# Design review: a minibinder against an actinomycete thioesterase domain-containing protein

The target was a thioesterase domain-containing protein from Actinomycetes, and the sequence used may represent a single domain of it.

Target sequence: MARITQDDISSLAPYVRTLGVVFEELSAERVRARLPFTVALTTTGGGLHGGALMGLADVVAAVCAMLGGPPDALPATVESSTHFLRPARTDVVATARPLRSGRTTVVEVDVHDGEGVLCARVTQVVSVR

Starting minibinder, 82 residues: DKVKEAEINYENYKVKIKMFRETELGRFFRMIYENDKGRNRLSLVYSKEKKKVIYLGSDVEPSDKELEKLKEAFEEALKELQ

Structure prediction before any mutation:
């Protein structure tokens, strides 16, 4: 488990606070975080906005890549590919894991709702230099 | 002009720090330390918001006690910067 805390991450990436992301697991092998369902994050048809899910995925992928990279490397997203599979109408949990490590890290993020339904799958390409 | 690196001796450590990024949120440092047992590299951030040192990682994971000493050494080395 990484020594960096929720508060540390929030202070260095305030967007975490803006979305309301809560980290539950932090390691180079796996980052898990929850995004509480709030009306402010909903889309026109109900459920969480696709942009909120993408933001959640970007945050967890960046942290995952950072924890797995060299100690002086900071993550920068190069590419994000999202497949939205089902509406997310509850709190969601994003789980990030590296598919490929290195100075270009590929992270897979799965987003599940409160019933365990896979709502989105994201592949992130992250520069760690 | 800002001095972006410092080198000090702290207890049994020879410590070098170098800032590699400064943002509105923090000052990011690479720290290299060595003693008679070896050499290691850490990444540390002085958070402007928290006014505290955040440990980001190292090549070899230090113990909790050693990390606290390394944070003390880092803070001492920071005094050498403007």
């Amino acid at each position: 488990m990484a020594r960096i805390t929720q508060d540390d991450i929030s202070s260095l990436a305030p967007y975490v606070r803006t979305l309301g992301v809560v980290f539950e697991e932090l390691s180079a092998e796996r980052v898990r975080a929850r995004l509480p369902f709030t009306v402010a994050l909903t889309t026109t048809g109900g459920g969480l906005h696709g942009g909120a899910l993408m933001g959640l995925a970007d945050v967890v992928a960046a942290v995952c890549a950072m924890l797995g990279g060299p100690p002086d490397a900071l993550p920068a997203t190069v590419e994000s590919s999202t497949h939205f599979l089902r509406p997310a109408r509850t709190d969601v949990v994003a789980t990030a894991r590296p598919l490929r490590s290195g100075r270009t890290t590929v992270v897979e993020v799965d987003v599940h709702d409160g019933e365990g339904v896979l709502c989105a799958r994201v592949t992130q390409v992250v520069s760690v230099r | 002009d800002k001095v972006k690196e410092a080198e000090i001796n702290y207890e049994n450590y020879k410590v070098k720090i170098k800032m590699f990024r400064e943002t509105e949120l923090g000052r990011f440092f690479r720290m290299i330390y060595e003693n008679d047992k070896g050499r290691n590299r850490l990444s540390l951030v002085y958070s402007k918001e928290k006014k505290k040192v955040i440990y980001l990682g190292s090549d070899v994971e230090p113990s909790d006690k050693e990390l606290e000493k390394l944070k003390e050494a880092f803070e001492e080395a920071l005094k050498e910067l403007q």

The site combined the target's N-terminal region, including Arg3, Asp8 and Leu12, with the stretch from Pro71 to Leu74. The starting binder met it with several strands, neighbouring loops and part of a helix.

All structures, and all judgements of whether binding rose, fell or held steady, were computed rather than measured. Each variant was made from, and compared with, the best design up to that point, called the parent sequence. All substitutions were in the binder.

## Glutamate 49 to glutamine, serine 58 to isoleucine, glutamate 61 to proline

This variant was predicted to bind far more weakly. The two loop glutamates had formed salt bridges, Glu49 with target Arg17 and Glu61 with target Arg3, while Ser58 only grazed target Pro71. The variant could not be placed reliably on the target. Losing the charges was a plausible cause, although no substitution could be singled out.

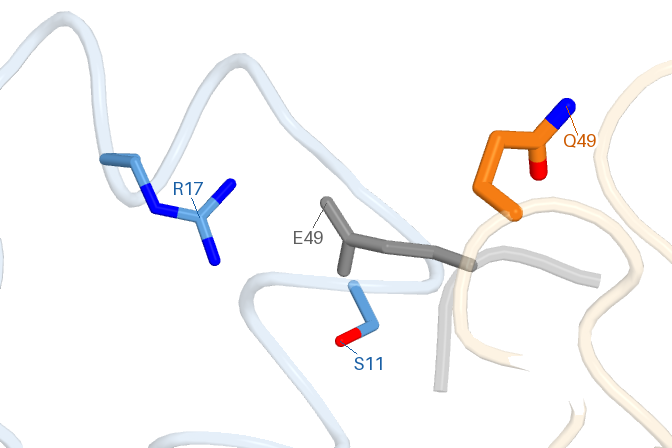
Glutamate 49 to glutamine beside target Ser11 and Arg17, with the old side chain gray, the new one orange and target residues blue. Throughout, dashed lines are the polar contacts of just the one model drawn; the text goes by what most predictions agree on, which may be fewer bonds.

## Leucine 25 to glutamine, serine 63 to asparagine

Predicted affinity was essentially unchanged, and neither loop substitution was kept. Gln25 lay against target Leu12 and Pro14 as leucine had, and residue 63 stayed at the fringe of target Arg3. The preserved contacts suggested some tolerance at both positions.

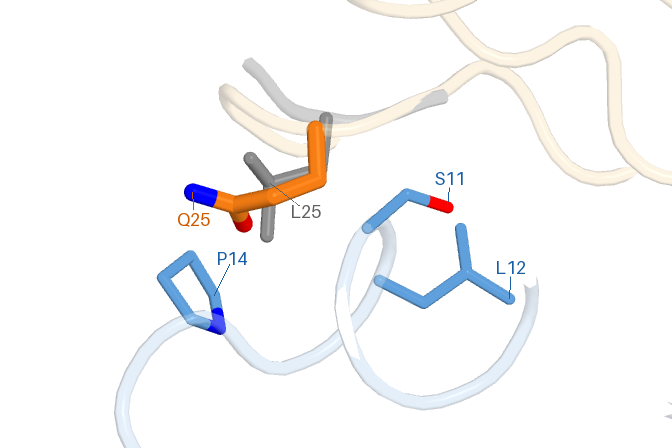
Leucine 25 to glutamine, with target Ser11, Leu12 and Pro14.

## Aspartate 1 to methionine

Changing aspartate 1 to methionine left predicted binding about the same, so the parent sequence stood. The binder's first residue had no lasting contact with the target in either form, which probably made its charge unimportant.

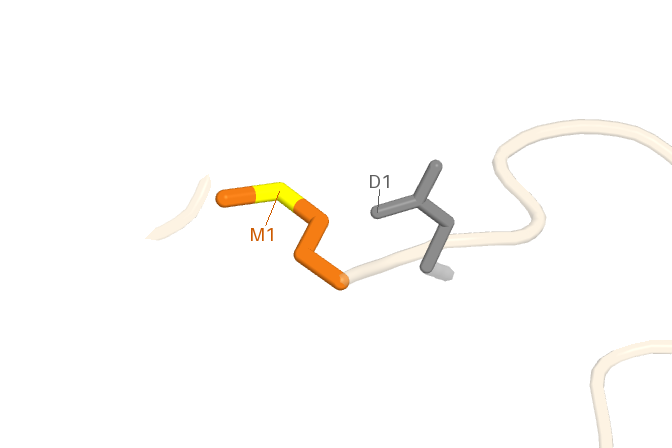
Aspartate 1 to methionine, with the old binder overlaid on the new pose and no target residue near enough to draw.

## Glutamate 61 to tyrosine

Predicted affinity decreased on changing glutamate 61 to tyrosine. No dependable model of the new complex emerged, but a neutral ring could not reproduce the loop's salt bridge to target Arg3. Made alone, this substitution pointed to the value of that charge pair.

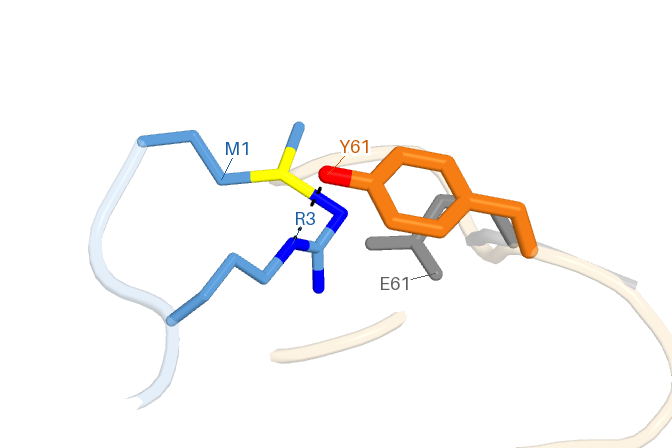
Glutamate 61 to tyrosine, with target Met1 and Arg3.

## Proline 62 to aspartate

With proline 62 changed to aspartate, the binder was predicted to bind more weakly. The backbone of Pro62 had hydrogen-bonded to target Arg3, and the new contacts were uncertain. Proline may have helped shape the loop, and another acid near the arginine apparently did not compensate.

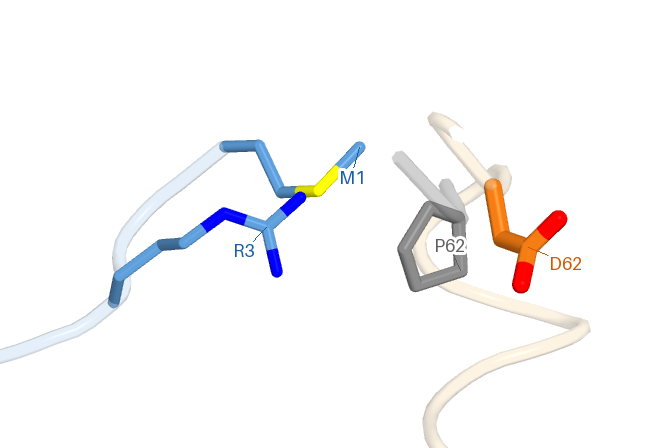
Proline 62 to aspartate, with target Met1 and Arg3.

## Serine 43 to tyrosine, proline 62 to tryptophan, aspartate 64 to glutamate

Together these substitutions decreased predicted affinity. Ser43, on the fourth strand, had rested against target Pro71 and Asp72 and hydrogen-bonded to the Pro71 backbone. Binder Pro62 and Asp64 had both held target Arg3. Two large rings may have crowded these contacts, but the variant's placement was too uncertain to confirm it.

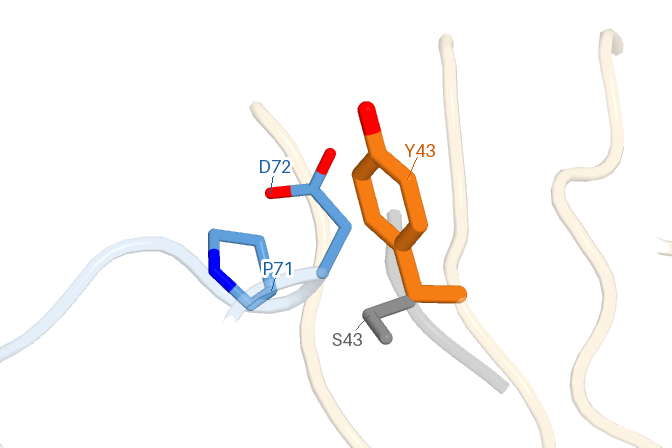
Serine 43 to tyrosine, with target Pro71 and Asp72.

## Phenylalanine 28 to valine, serine 43 to asparagine, isoleucine 54 to serine

Predicted affinity decreased sharply. The original strand residues all touched the target: Phe28 at Leu74, Ser43 at Pro71 and Asp72, and Ile54 at Ile4, Asp8 and Leu12. With no trustworthy new pose, the loss of nonpolar surface at positions 28 and 54 remained only a likely contributor.

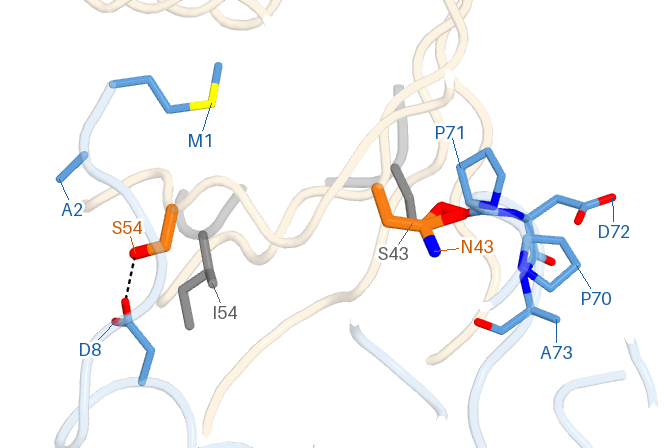
Serine 43 to asparagine and isoleucine 54 to serine, with target residues including Asp8, Pro71 and Asp72.

## Phenylalanine 20 to isoleucine

The change from phenylalanine 20 to isoleucine gave weaker predicted binding. Phe20 had reached from the second strand to target Asp72 and Leu74. The new contacts could not be established, but a shorter, branched side chain presumably covered this surface less well than a flat ring.

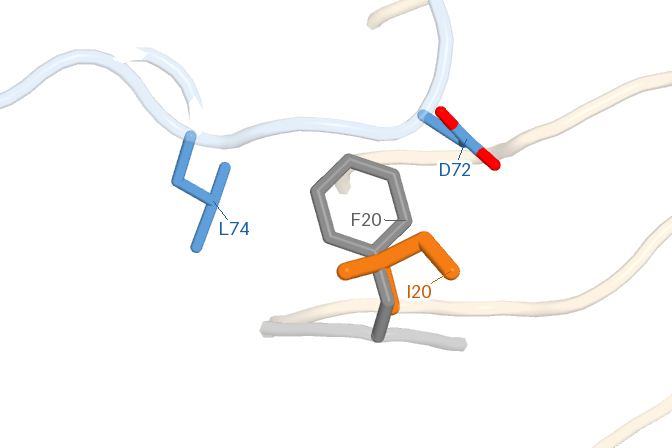
Phenylalanine 20 to isoleucine, with target Asp72 and Leu74.

## Serine 43 to valine, serine 47 to methionine

This variant was predicted to bind more tightly and became the parent sequence. Val43 gave up serine's hydrogen bond but stayed against target Pro71 and Asp72. Farther along the fourth strand, Met47 settled onto target Ser11, which serine had scarcely reached. Binder Phe28 also gained contact with target Leu12.

The added packing apparently outweighed several losses, including the salt bridge from Glu49 to target Arg17. Neither substitution could be credited alone.

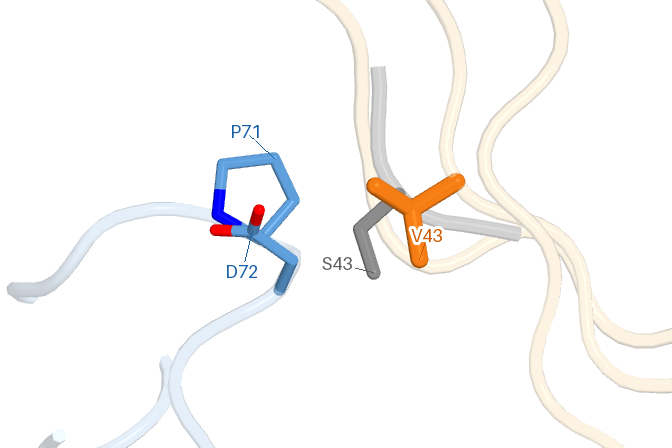
Serine 43 to valine, with target Pro71 and Asp72.

## Phenylalanine 28 to tryptophan, arginine 41 to histidine, glycine 57 to tyrosine

A large decrease in predicted affinity followed. Trp28 kept target Leu12 but lost Leu74, His41 made no steady contact where arginine had brushed target Asp72, and Tyr57 reached target Leu67. The binder shifted, losing the salt bridge from Arg30 to target Asp72 and the packing of Val43 there. The extra aromatic bulk may have displaced the sheet, and the contacts gained elsewhere did not make up for the losses.

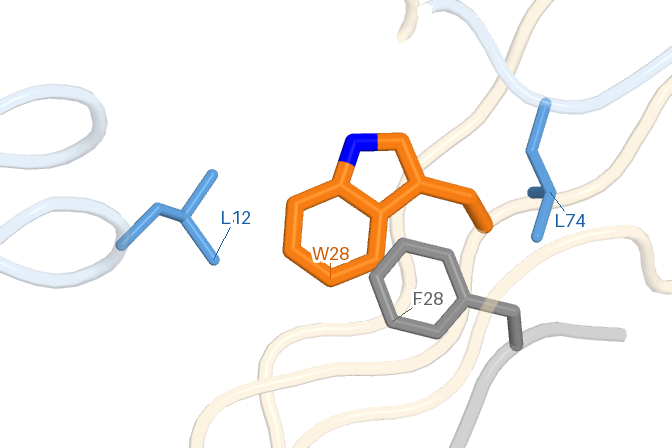
Phenylalanine 28 to tryptophan, with target Leu12 and Leu74.

## Isoleucine 54 to arginine, proline 62 to isoleucine

This pair gave a binder predicted to bind more weakly. In a different pose, Arg54 formed a salt bridge with target Asp8 and touched Ala2 and Ile4, but lacked isoleucine's contact with target Leu12. Ile62 kept the backbone hydrogen bond to target Arg3. The new charge pair seemingly failed to repay the loss of hydrophobic fit, loop rigidity or both.

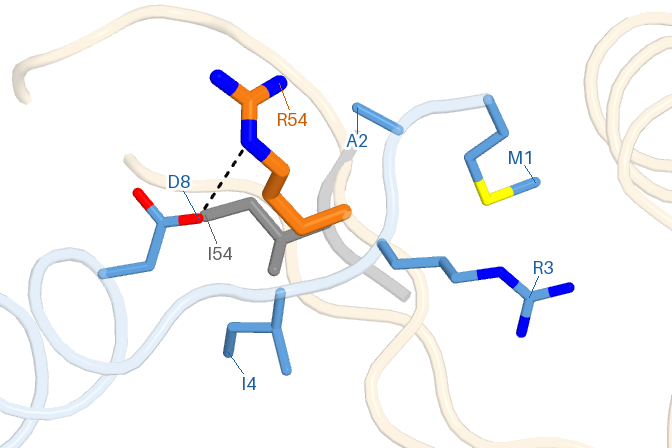
Isoleucine 54 to arginine near target Ala2, Ile4 and Asp8, with the old binder overlaid on the new pose.

## Glutamate 61 to aspartate, aspartate 64 to leucine

Predicted affinity decreased. Both original residues had formed salt bridges with target Arg3, and both bridges disappeared. Asp61 instead lay against target Met1, and Leu64, in the helix, against target Met1 and Ala2. Aspartate kept the charge at position 61 without keeping the bridge, suggesting that reach mattered too.

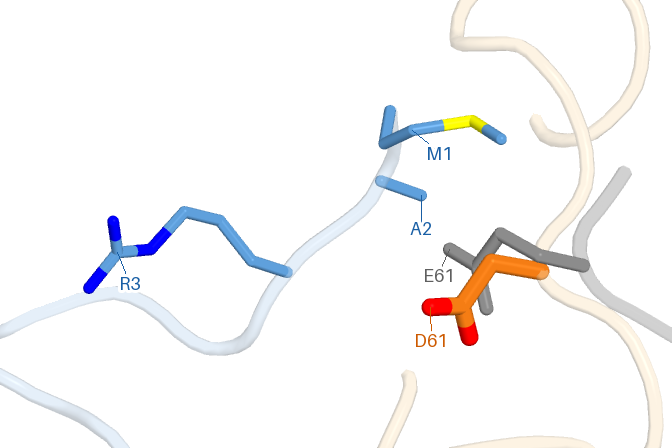
Glutamate 61 to aspartate, with target Met1, Ala2 and Arg3.

## Phenylalanine 20 to arginine, aspartate 64 to leucine

The resulting binder was predicted to bind much more weakly. It gave up the ring against target Asp72 and a salt bridge to target Arg3. Arginine could in principle have paired with Asp72, but no well-defined complex emerged to support that. Both positions had also been altered in earlier unfavorable variants, so either could have contributed.

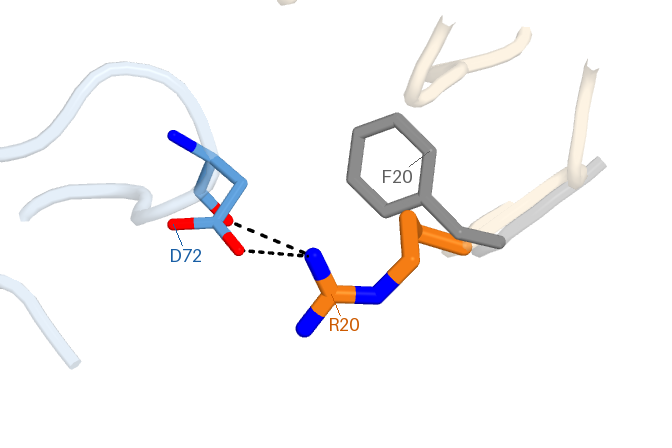
Phenylalanine 20 to arginine, with target Asp72.

## Phenylalanine 20 to methionine, arginine 21 to glycine, tyrosine 55 to glutamine

Weaker binding was predicted for this combination. Residue 20 moved from target Asp72 to Ala73 and Leu74, while Gly21 lost arginine's contact with Leu74. Gln55 exchanged packing against target Arg3 for contact with Met1 and a backbone hydrogen bond to Ala2. The pose shifted, separating Phe28 from target Leu12 and breaking the salt bridge from Arg30 to target Asp72. These scattered losses may have outweighed the new contacts.

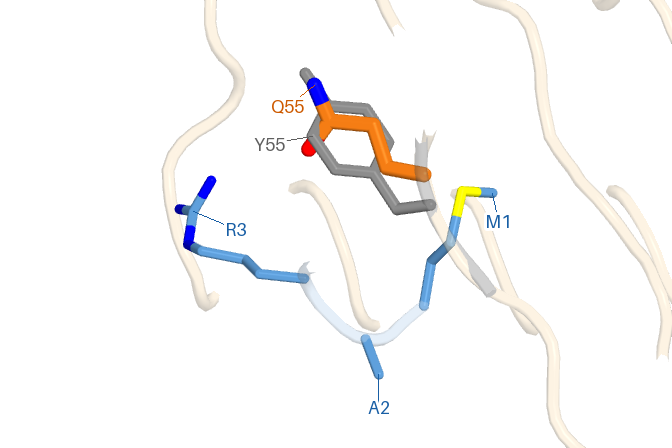
Tyrosine 55 to glutamine near target Met1, Ala2 and Arg3, with the old binder overlaid on the new pose.

## Valine 43 to glycine

Changing valine 43 to glycine increased predicted affinity, and the substitution was carried forward. Glycine only skimmed target Pro71, where valine had pressed against Pro71 and Asp72. The binder shifted so that Phe20 gained target Ala73 and Leu74, and Leu25 regained target Leu12. Binder Phe28 and Ile54 lost that leucine, and Met47 lost target Ser11.

Removing the side chain may have let the sheet sit more favorably, although the mixed contact changes did not fully explain the gain.

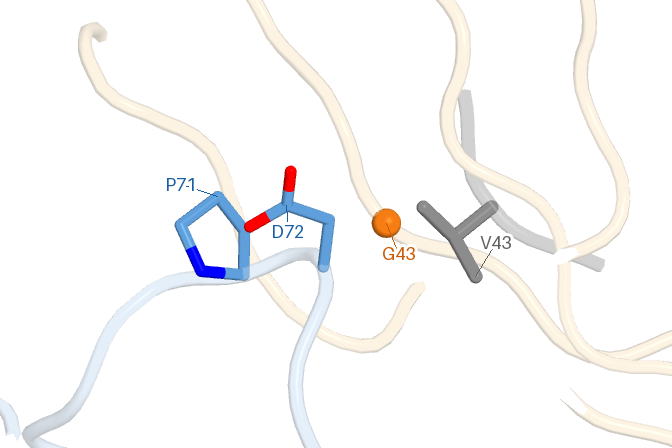
Valine 43 to glycine, with target Pro71 and Asp72.

## Glycine 57 to asparagine

With glycine 57 changed to asparagine, the binder was predicted to bind more tightly and became the parent sequence. Glycine, on the fifth strand, had hardly touched target Pro71. Asn57 hydrogen-bonded to the backbones of target Met66 and Gly69 and lay against Leu67, while binder Leu56 gained contact with Met66.

An amide suits exposed backbone groups where a helix gives way to a loop. That match probably outweighed the losses, which included a salt bridge from Arg41 to target Asp72.

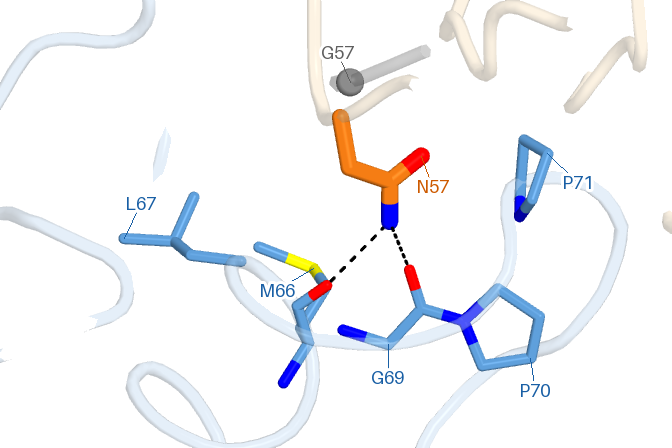
Glycine 57 to asparagine, with target Met66, Leu67, Gly69, Pro70 and Pro71.

## Leucine 42 to isoleucine

Predicted affinity held roughly steady on changing leucine 42 to isoleucine, and the parent sequence was retained. This fourth-strand residue lost target Met1 and only grazed Pro71. Binder Lys50 gained a salt bridge with target Asp8, while Arg41 approached the like charge of target Arg103. These effects may have cancelled.

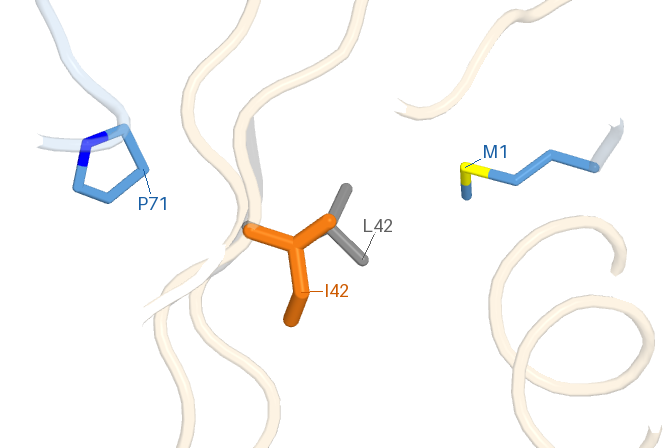
Leucine 42 to isoleucine, with target Met1 and Pro71.

## Leucine 25 to alanine, leucine 42 to isoleucine, lysine 71 to glutamate

Predicted affinity increased, and all three substitutions were kept. Ala25 retained target Leu12 but lost Pro14, and Ile42 again gave up target Met1. In the binder's helix, Glu71 kept lysine's packing against Met1 and added a hydrogen bond to its backbone. Elsewhere, Phe28 regained target Leu12, Lys50 replaced Lys52 as the partner of target Asp8, and Val53 lost a backbone hydrogen bond to target Ala2.

Since Ile42 alone had been neutral, the gain probably involved Ala25, Glu71 or both. A carboxylate is a natural partner for a chain's amino end, but its contribution was not isolated.

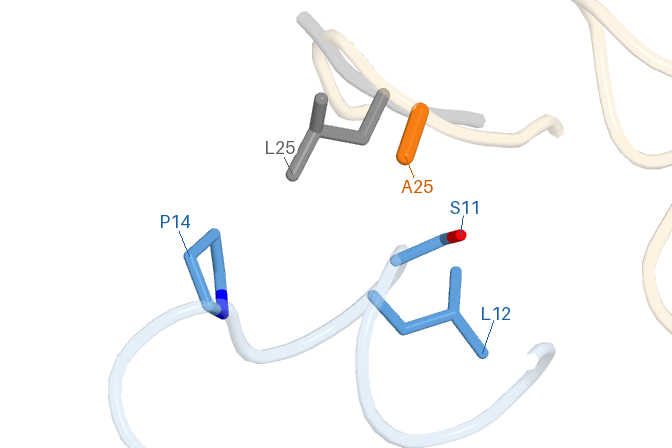
Leucine 25 to alanine, with target Ser11, Leu12 and Pro14.

## Phenylalanine 20 to methionine, glycine 43 to alanine, leucine 70 to lysine

Far weaker binding was predicted, and the variant was dropped. Phe20 had covered target Asp72, Ala73 and Leu74, whereas Gly43 and Leu70 made only marginal contact with target Pro71 and Met1, respectively. The new arrangement was unresolved. Loss of the ring, an added methyl group at position 43 and a new charge in the helix were all possible causes.

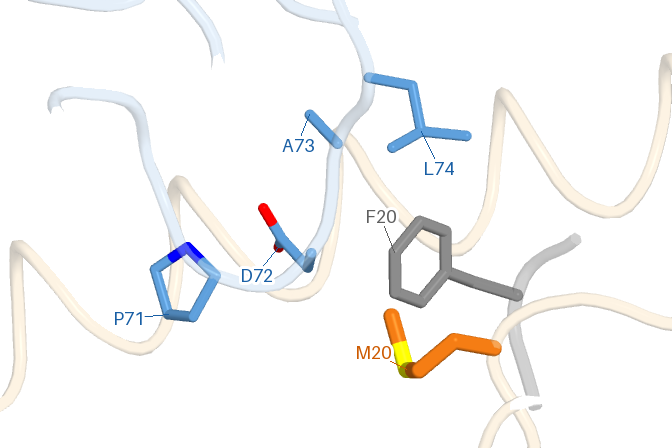
Phenylalanine 20 to methionine near target Pro71 through Leu74, with the variant overlaid on the earlier pose.

## The final design

The best design carried leucine 25 to alanine, leucine 42 to isoleucine, serine 43 to glycine, serine 47 to methionine, glycine 57 to asparagine and lysine 71 to glutamate. It was predicted to bind far more tightly than the starting binder, and its interface was modelled with confidence.

Final sequence: DKVKEAEINYENYKVKIKMFRETEAGRFFRMIYENDKGRNRIGLVYMKEKKKVIYLNSDVEPSDKELEKLEEAFEEALKELQ

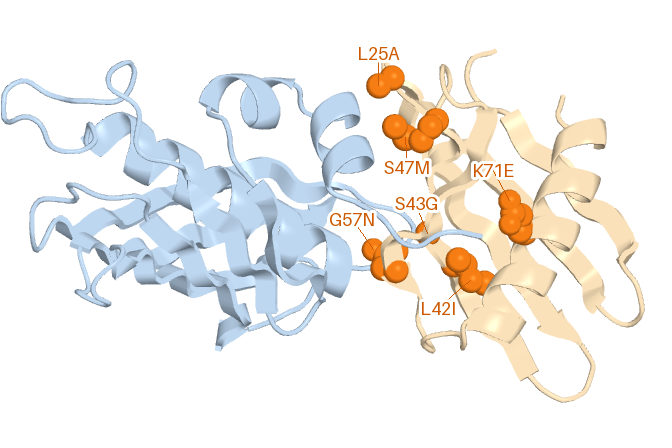
The final complex, with the target pale blue, the binder pale orange and side chains that differ from the start as orange spheres.

## What the predictions favored

At the target's N-terminus, the predictions favored acids able to reach Arg3, supplied by binder Glu61 and Asp64, with Pro62 between them. Binder Leu67 and Glu71 hydrogen-bonded to target Met1, an arrangement that could differ if the full protein extends beyond that end. Nonpolar side chains at binder positions 28, 45, 47 and 54 covered the surface around target Ile4, Asp8 and Leu12, while alanine sufficed at position 25.

Across target Met66 to Leu74, the predictions favored phenylalanine at binder position 20, glycine over valine at 43, and an asparagine at 57 to hydrogen-bond with exposed backbone. They disfavored replacing Phe20 or removing the salt bridges to target Arg3. On the less direct evidence of combined substitutions, they also disfavored polar residues at position 54 and large aromatic rings at 43 or 57.